Engineer: The target is a HEPN domain-containing protein from Acinetobacter: MSAQDVLTYCREMLSKPSSIEHMQSRNIVSRAYYFTYYECINHVEKRLGWDETTTKGGVHTRALSRLLDKTYADIQKQEDAALIYNRINNLKKLRVRADYKLDSNISRTTAEYCVAEAEKISFDLASL

The starting design is a 63-residue minibinder: MSERERVYAAARRKADRFLRRRGIRARDFSSATKDDLVDFLLALGFGRYMSYDELDEFINGLA

Predicted complex (target, then binder):
Amino acid sequence: MSAQDVLTYCREMLSKPSSIEHMQSRNIVSRAYYFTYYECINHVEKRLGWDETTTKGGVHTRALSRLLDKTYADIQKQEDAALIYNRINNLKKLRVRADYKLDSNISRTTAEYCVAEAEKISFDLASL
Amino acid sequence: MSERERVYAAARRKADRFLRRRGIRARDFSSATKDDLVDFLLALGFGRYMSYDELDEFINGLA
């Protein structure tokens, strides 16, 4: 299964009517974040190689924080990476609501935002 | 006028309109309404300028 398969799945689910729209939207939000996280991991591994011990914290925090690493020589790339980090964290926060806070409302519009944003982040990562 | 100040002013206008259309006073809205408002602003593109935590703080300051 490729990362692109995850994004394709999200788009297909968005195109379908559902009587349980809240659960569908939550699943989409969660999968869109996973796609984005996986794209970030691929970028970091391709650029930085195997040494990933520069940050403490949970697995997601350590992976995402590598976007803030000073190994980017170009100051513009460092700023671009920091903005991407912030945008991924926004999706991470929404994923936490979708996965663990069943009292929180997750709308179709929110799911649409997450999918579109995930795709934009993937493109922006490729430009680093 | 800074770009950040313009962004916050625009976010305020959108938030006020959102609450007005729903008949909600800012000091009385529930945590579910706060979540809806955060998500509304994110969907409008404010997440490029404001982090989730900044949006949450901004919304709490409307009360």

How does it sit on the target?

Analyst: Every structure and every change in binding here is a prediction, not a measurement. On the binder's second helix, Asp35 and Asp39 form salt bridges with target Arg97, Asp36 hydrogen-bonds to target Asn105, and Leu42 rests against target Leu94 and Tyr113. On its third helix, Tyr52 lies across target Lys93 and Leu94, and Asp53 pairs with that lysine. This design is our first baseline, the running best against which each step is compared.

Engineer: Binder Gly47, in the loop between those helices, makes a backbone hydrogen bond to target Asn90. Does Gly47Thr make the binder less effective?

Analyst: Yes, it is predicted to be less effective, so glycine stays. The variant has no reliable pose. The loop may need a backbone shape that glycine adopts easily and a branched residue resists.

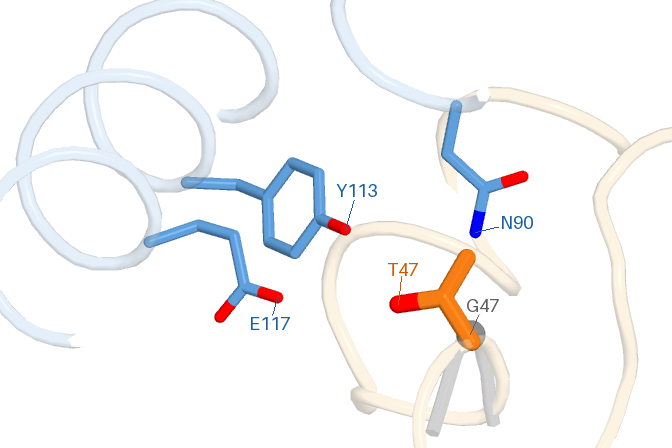
Gly47Thr laid onto the baseline pose near target Asn90, Tyr113 and Glu117, with the old residue gray, the new one orange and target residues blue. The close-ups each come from a single predicted structure, whose polar contacts are dashed; a bond that most other predictions lack is treated as absent in the text.

Engineer: Binder Leu42 touches target Leu94 and Tyr113. Does Leu42Ile sacrifice binding strength?

Analyst: Yes, predicted strength falls, and leucine is kept. The binder can no longer be placed with confidence. Isoleucine is just as large and hydrophobic but branches closer to the backbone, so shape probably matters here.

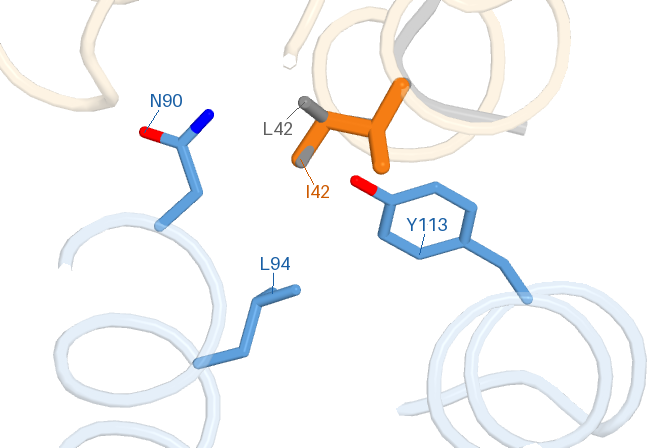
Leu42Ile beside target Asn90, Leu94 and Tyr113.

Engineer: Next door on the binder's helix, Ala43 only grazes target Tyr113. Is binding lower or higher after Ala43Leu?

Analyst: Neither; it is computed to be essentially the same, and the baseline stands. The pose is uncertain, so there are no dependable contacts to explain why the extra bulk brings nothing.

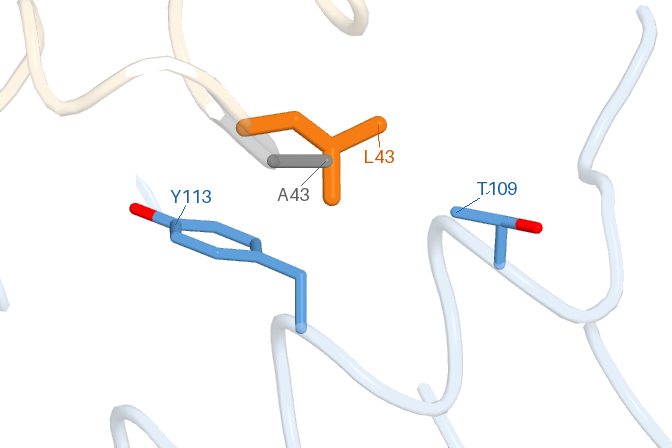
Ala43Leu beside target Thr109 and Tyr113.

Engineer: Does Ala43Ile, replacing that same lightly engaged alanine, render the binder less effective?

Analyst: No, far more effective in the prediction, and this becomes the baseline. Ile43 nestles against target Thr109 and Tyr113. Since leucine brings no gain, the likely advantage is branching at the beta carbon, which puts nonpolar bulk close to the helix, where it can meet the threonine's methyl group and the tyrosine ring.

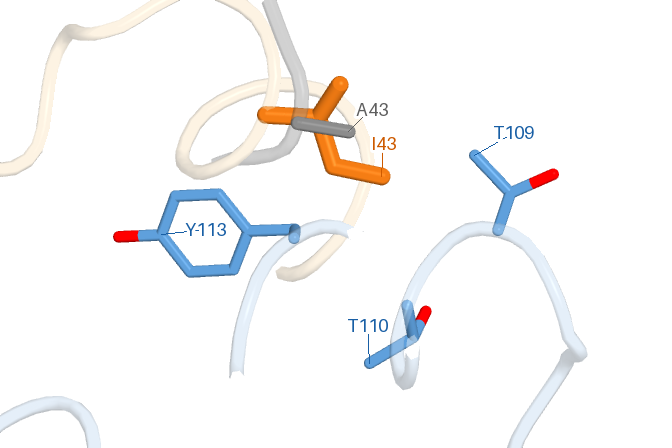
Ala43Ile beside target Thr109, Thr110 and Tyr113.

Engineer: Binder Leu42 now touches target Asn90 as well as Leu94 and Tyr113. Does Leu42Pro sacrifice strength?

Analyst: Yes, the predicted loss is large, and no clear pose emerges. Proline lacks the amide hydrogen that a helix needs, so it probably distorts the second helix while also removing leucine's packing.

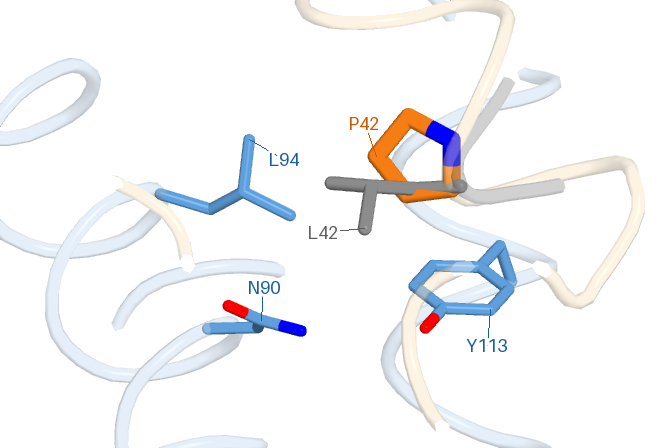
Leu42Pro with target Asn90, Leu94 and Tyr113.

Engineer: Binder Ile43 sits against target Thr109 and Tyr113. Is binding lower or higher after Ile43Trp?

Analyst: Lower, as modelled. Tryptophan keeps the contact with target Thr109 but loses Tyr113. Its broad, rigid ring system seems unable to settle where the compact isoleucine fits.

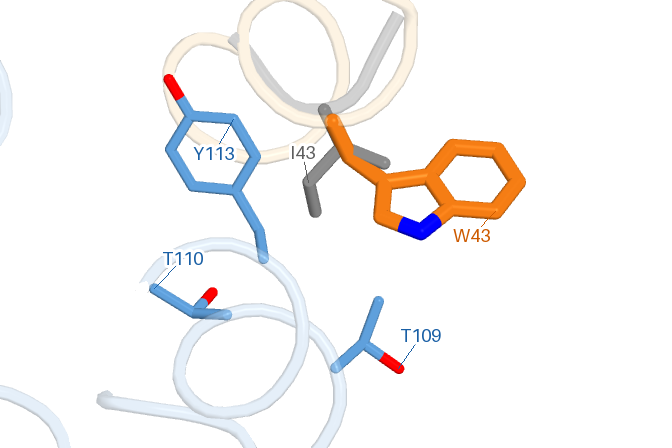
Ile43Trp with target Thr109, Thr110 and Tyr113.

Engineer: Take Leu42Ile again, now with Ile43 beside it and the leucine touching target Asn90, Leu94 and Tyr113. Is the binder less effective?

Analyst: Yes, it is predicted to be far less effective, with no trustworthy pose. The improved neighbor does not rescue this mutation. Adjacent positions on one helix apparently want differently branched side chains.

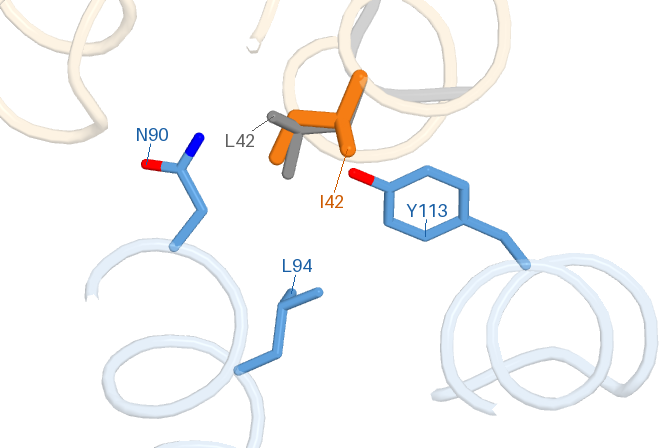
Leu42Ile overlaid on the baseline pose, with target Asn90, Leu94 and Tyr113.

Engineer: In this baseline, binder Asp35 leans against target Arg97. Does Asp35Trp cost binding strength?

Analyst: Yes, computed strength drops. Tryptophan touches both Arg97 and Ser104 of the target, but the added contact probably cannot make up for removing a negative charge beside the arginine.

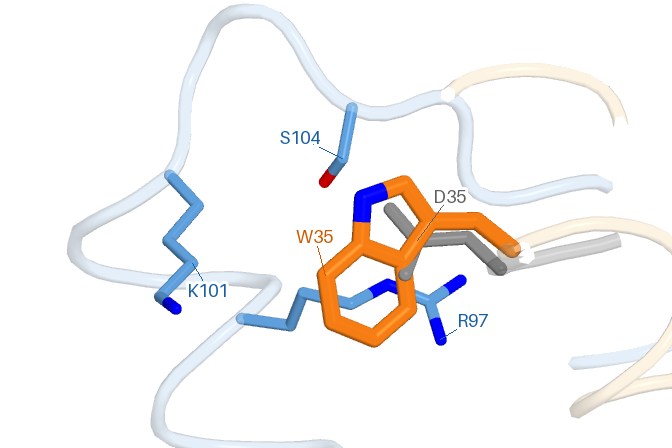
Asp35Trp near target Arg97, Lys101 and Ser104.

Engineer: Asp35Gln puts a neutral polar side chain at that same contact with target Arg97. Is binding lower or higher?

Analyst: Predicted binding is lower, so aspartate stays. Glutamine still touches the arginine, but binder Asp39 loses its hydrogen bond and packing with target Thr110. Both replacements remove the charge, which suggests that the acid helps seat this stretch of helix.

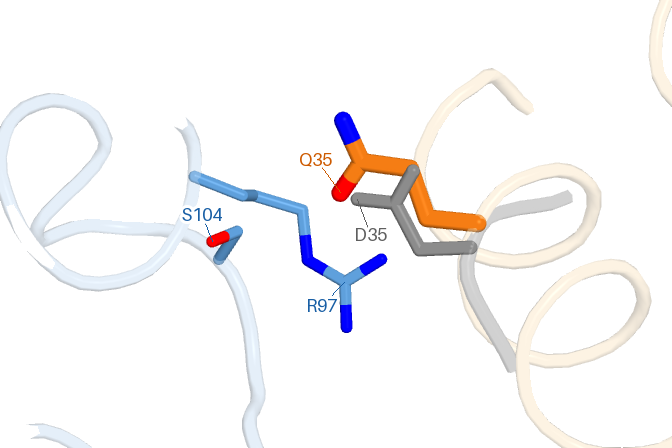
Asp35Gln near target Arg97 and Ser104.

Engineer: Leu42Phe puts a ring where the binder's leucine meets target Asn90, Leu94 and Tyr113. Does it make the binder less effective?

Analyst: Yes, far less effective by prediction, and its placement is unresolved. Phenylalanine may be too wide and flat for the space. Hydrophobic character alone does not appear to be enough.

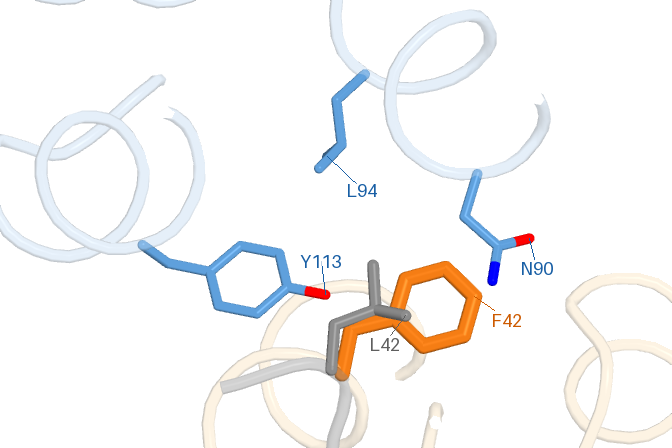
Leu42Phe near target Asn90, Leu94 and Tyr113.

Engineer: Does Ile43Met, at the binder's contact with target Thr109 and Tyr113, sacrifice strength?

Analyst: Yes, it is expected to bind more weakly, and isoleucine remains. Methionine reaches both target residues, so the contacts alone do not explain the loss. A flexible, unbranched chain may fit less snugly or cost more to hold still.

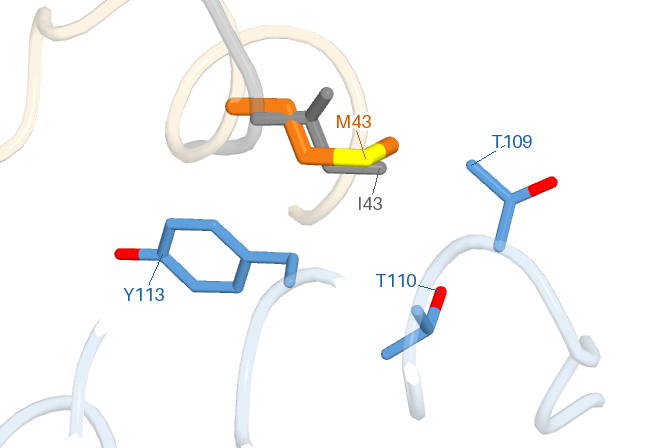
Ile43Met near target Thr109, Thr110 and Tyr113.

Engineer: Binder Asp39 forms a salt bridge with target Arg97, and both touches and hydrogen-bonds to target Thr110. Is binding lower or higher after Asp39Tyr?

Analyst: Much lower in the prediction, with no dependable pose. Tyrosine removes the charge and puts a large ring where a small acid links two target residues, probably disrupting both interactions.

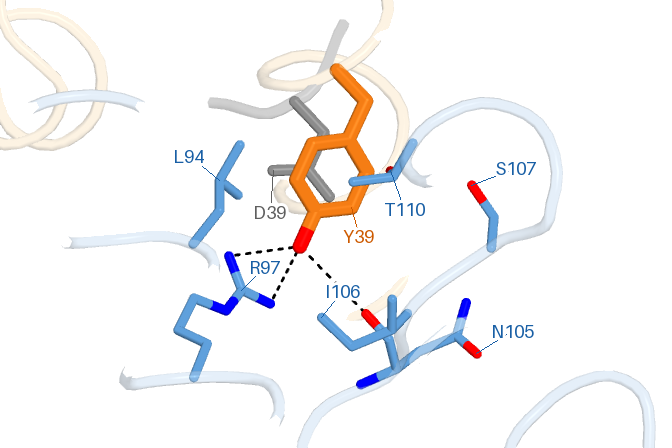
Asp39Tyr among target residues including Leu94, Arg97, Asn105 and Thr110.

Engineer: On the binder's third helix, Tyr52 lies against target Asn90, Lys93 and Leu94, with a backbone hydrogen bond to that asparagine. Does Tyr52Arg leave the binder less effective?

Analyst: Yes, modelled binding is far weaker, and the pose is in doubt. Arginine likely gives up the ring's packing while bringing positive charge toward target Lys93 and Arg97.

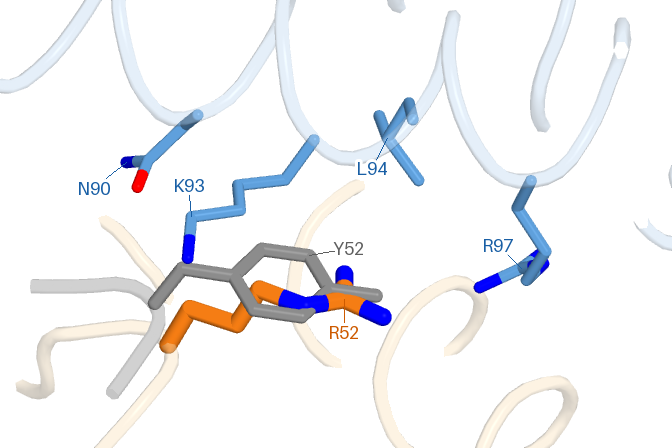
Tyr52Arg laid onto the baseline pose, with target Asn90, Lys93, Leu94 and Arg97.

Engineer: Asp39Glu keeps the charge of the binder residue linking target Arg97 and Thr110. Does it sacrifice strength?

Analyst: Yes, a great deal of predicted strength, so aspartate is retained. No convincing pose is found. One extra methylene probably carries the carboxylate past the point where it can serve both partners, so length seems to matter along with charge.

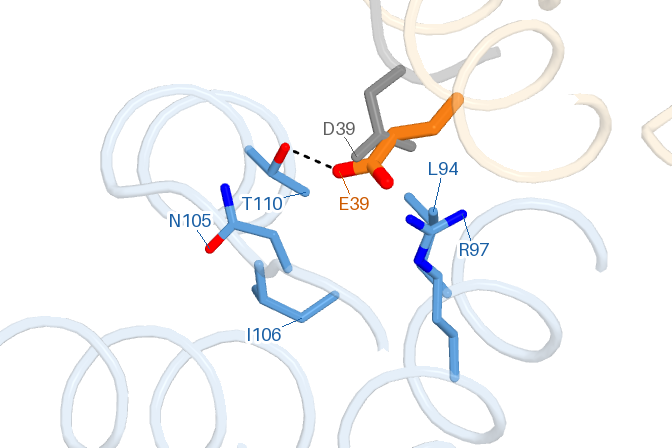
Asp39Glu among target Leu94, Arg97, Asn105, Ile106 and Thr110.

Engineer: Binder Ser51, in the loop just before the third helix, brushes target Asn86 and Asn90. Is binding lower or higher after Ser51Pro?

Analyst: Higher, as computed, and Pro51 joins Ile43 in the baseline. The proline rests against target Asn86. Binder Arg48 also gains a backbone hydrogen bond to that asparagine, and binder Tyr49 meets target Leu83. Proline's restricted backbone may hold the loop in a shape that suits the target helix.

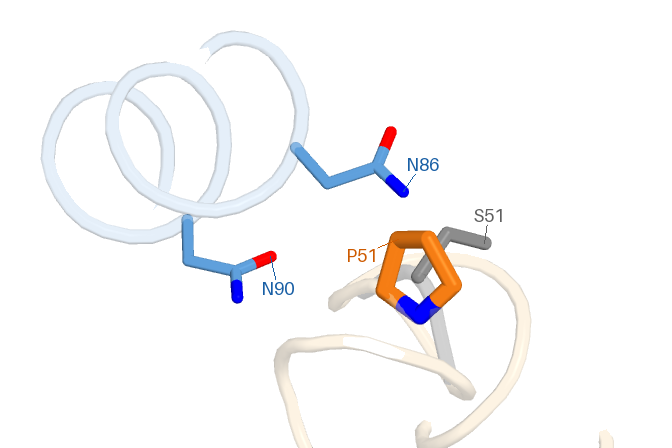
Ser51Pro beside target Asn86 and Asn90.

Engineer: Binder Phe29 sits in a loop and has no consistent contact with the target. Does Phe29Met render the binder less effective?

Analyst: No, it is predicted to be more effective, and the mutation is carried forward. Methionine has no lasting target contact either, but binder Asp35 regains a hydrogen bond to target Ser104 that the starting design has. The effect is presumably indirect, perhaps a small shift in how the second helix sits.

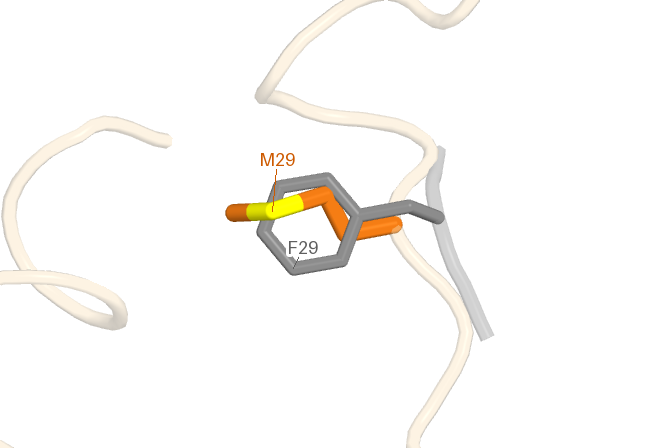
Phe29Met, with no target residue close enough to be drawn.

Engineer: Binder Tyr52 now hydrogen-bonds to target Arg97, besides its contacts with Asn90, Lys93 and Leu94. Does Tyr52Asp give up binding strength?

Analyst: Yes, the computed loss is large, and the binder has no settled placement. An acid might seem to suit the nearby lysine and arginine, yet both charges fare badly at this position. That points to the aromatic ring's packing as the likely requirement.

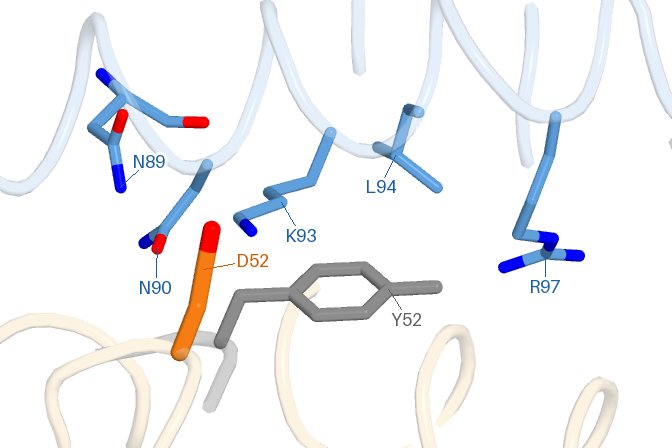
Tyr52Asp overlaid on the baseline pose, with target Asn89, Asn90, Lys93, Leu94 and Arg97.

Engineer: Binder Leu42 still touches target Asn90, Leu94 and Tyr113. Is binding lower or higher after Leu42Lys?

Analyst: Far lower by prediction, again without a reliable pose. Lysine would bring a charge into a largely nonpolar contact, and it lacks the leucine shape that this position seems to require.

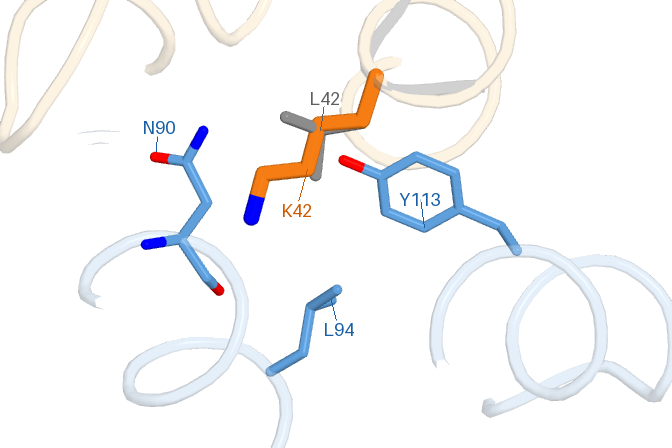
Leu42Lys laid onto the baseline pose, with target Asn90, Leu94 and Tyr113.

Engineer: Ile43Thr puts a smaller, more polar residue where the binder meets target Thr109 and Tyr113. Does it make the binder less effective?

Analyst: No; it is predicted to be about equally effective, and the baseline keeps isoleucine. Threonine holds both contacts, although binder Asp39 loses its hydrogen bond to target Thr110 and binder Arg48 no longer touches target Arg87. Threonine shares isoleucine's beta branch, which supports the idea that this shape matters more than size.

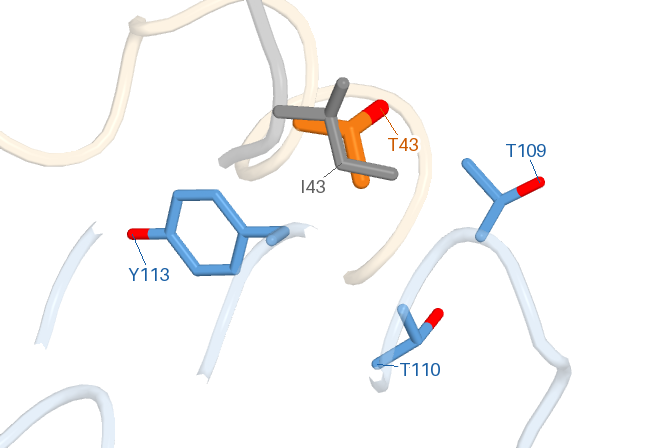
Ile43Thr beside target Thr109, Thr110 and Tyr113.

Engineer: Which design is best overall?

Analyst: The one carrying Phe29Met, Ala43Ile and Ser51Pro. It is predicted to bind far better than the start, and its interface is modelled with confidence. Its sequence is: MSERERVYAAARRKADRFLRRRGIRARDMSSATKDDLVDFLLILGFGRYMPYDELDEFINGLA

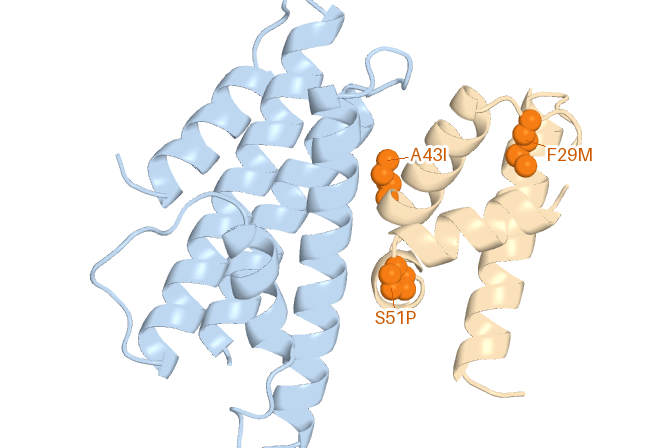
The whole final complex, with the target pale blue, the binder pale orange and the side chains that differ from the start as orange spheres.

Engineer: What does this target want from a binder?

Analyst: The predictions favor closely fitted packing next to short acids. Binder Leu42 and Tyr52 cover the patch around target Asn90 and Leu94, while a beta-branched residue at binder position 43, isoleucine or threonine, meets target Thr109 and Tyr113. Aspartates at binder positions 35 and 39 engage target Arg97, with position 39 the more sensitive. In the binder's loops, they favor glycine at 47, proline at 51 and, probably indirectly, methionine at 29.

As for what to avoid in the binder, the predictions argue against neutralizing either aspartate, lengthening Asp39, putting tryptophan or methionine at 43, or trading the Tyr52 ring for a charge. At position 42 they disfavor proline, a charge, an aromatic ring and even leucine's own isomer, isoleucine.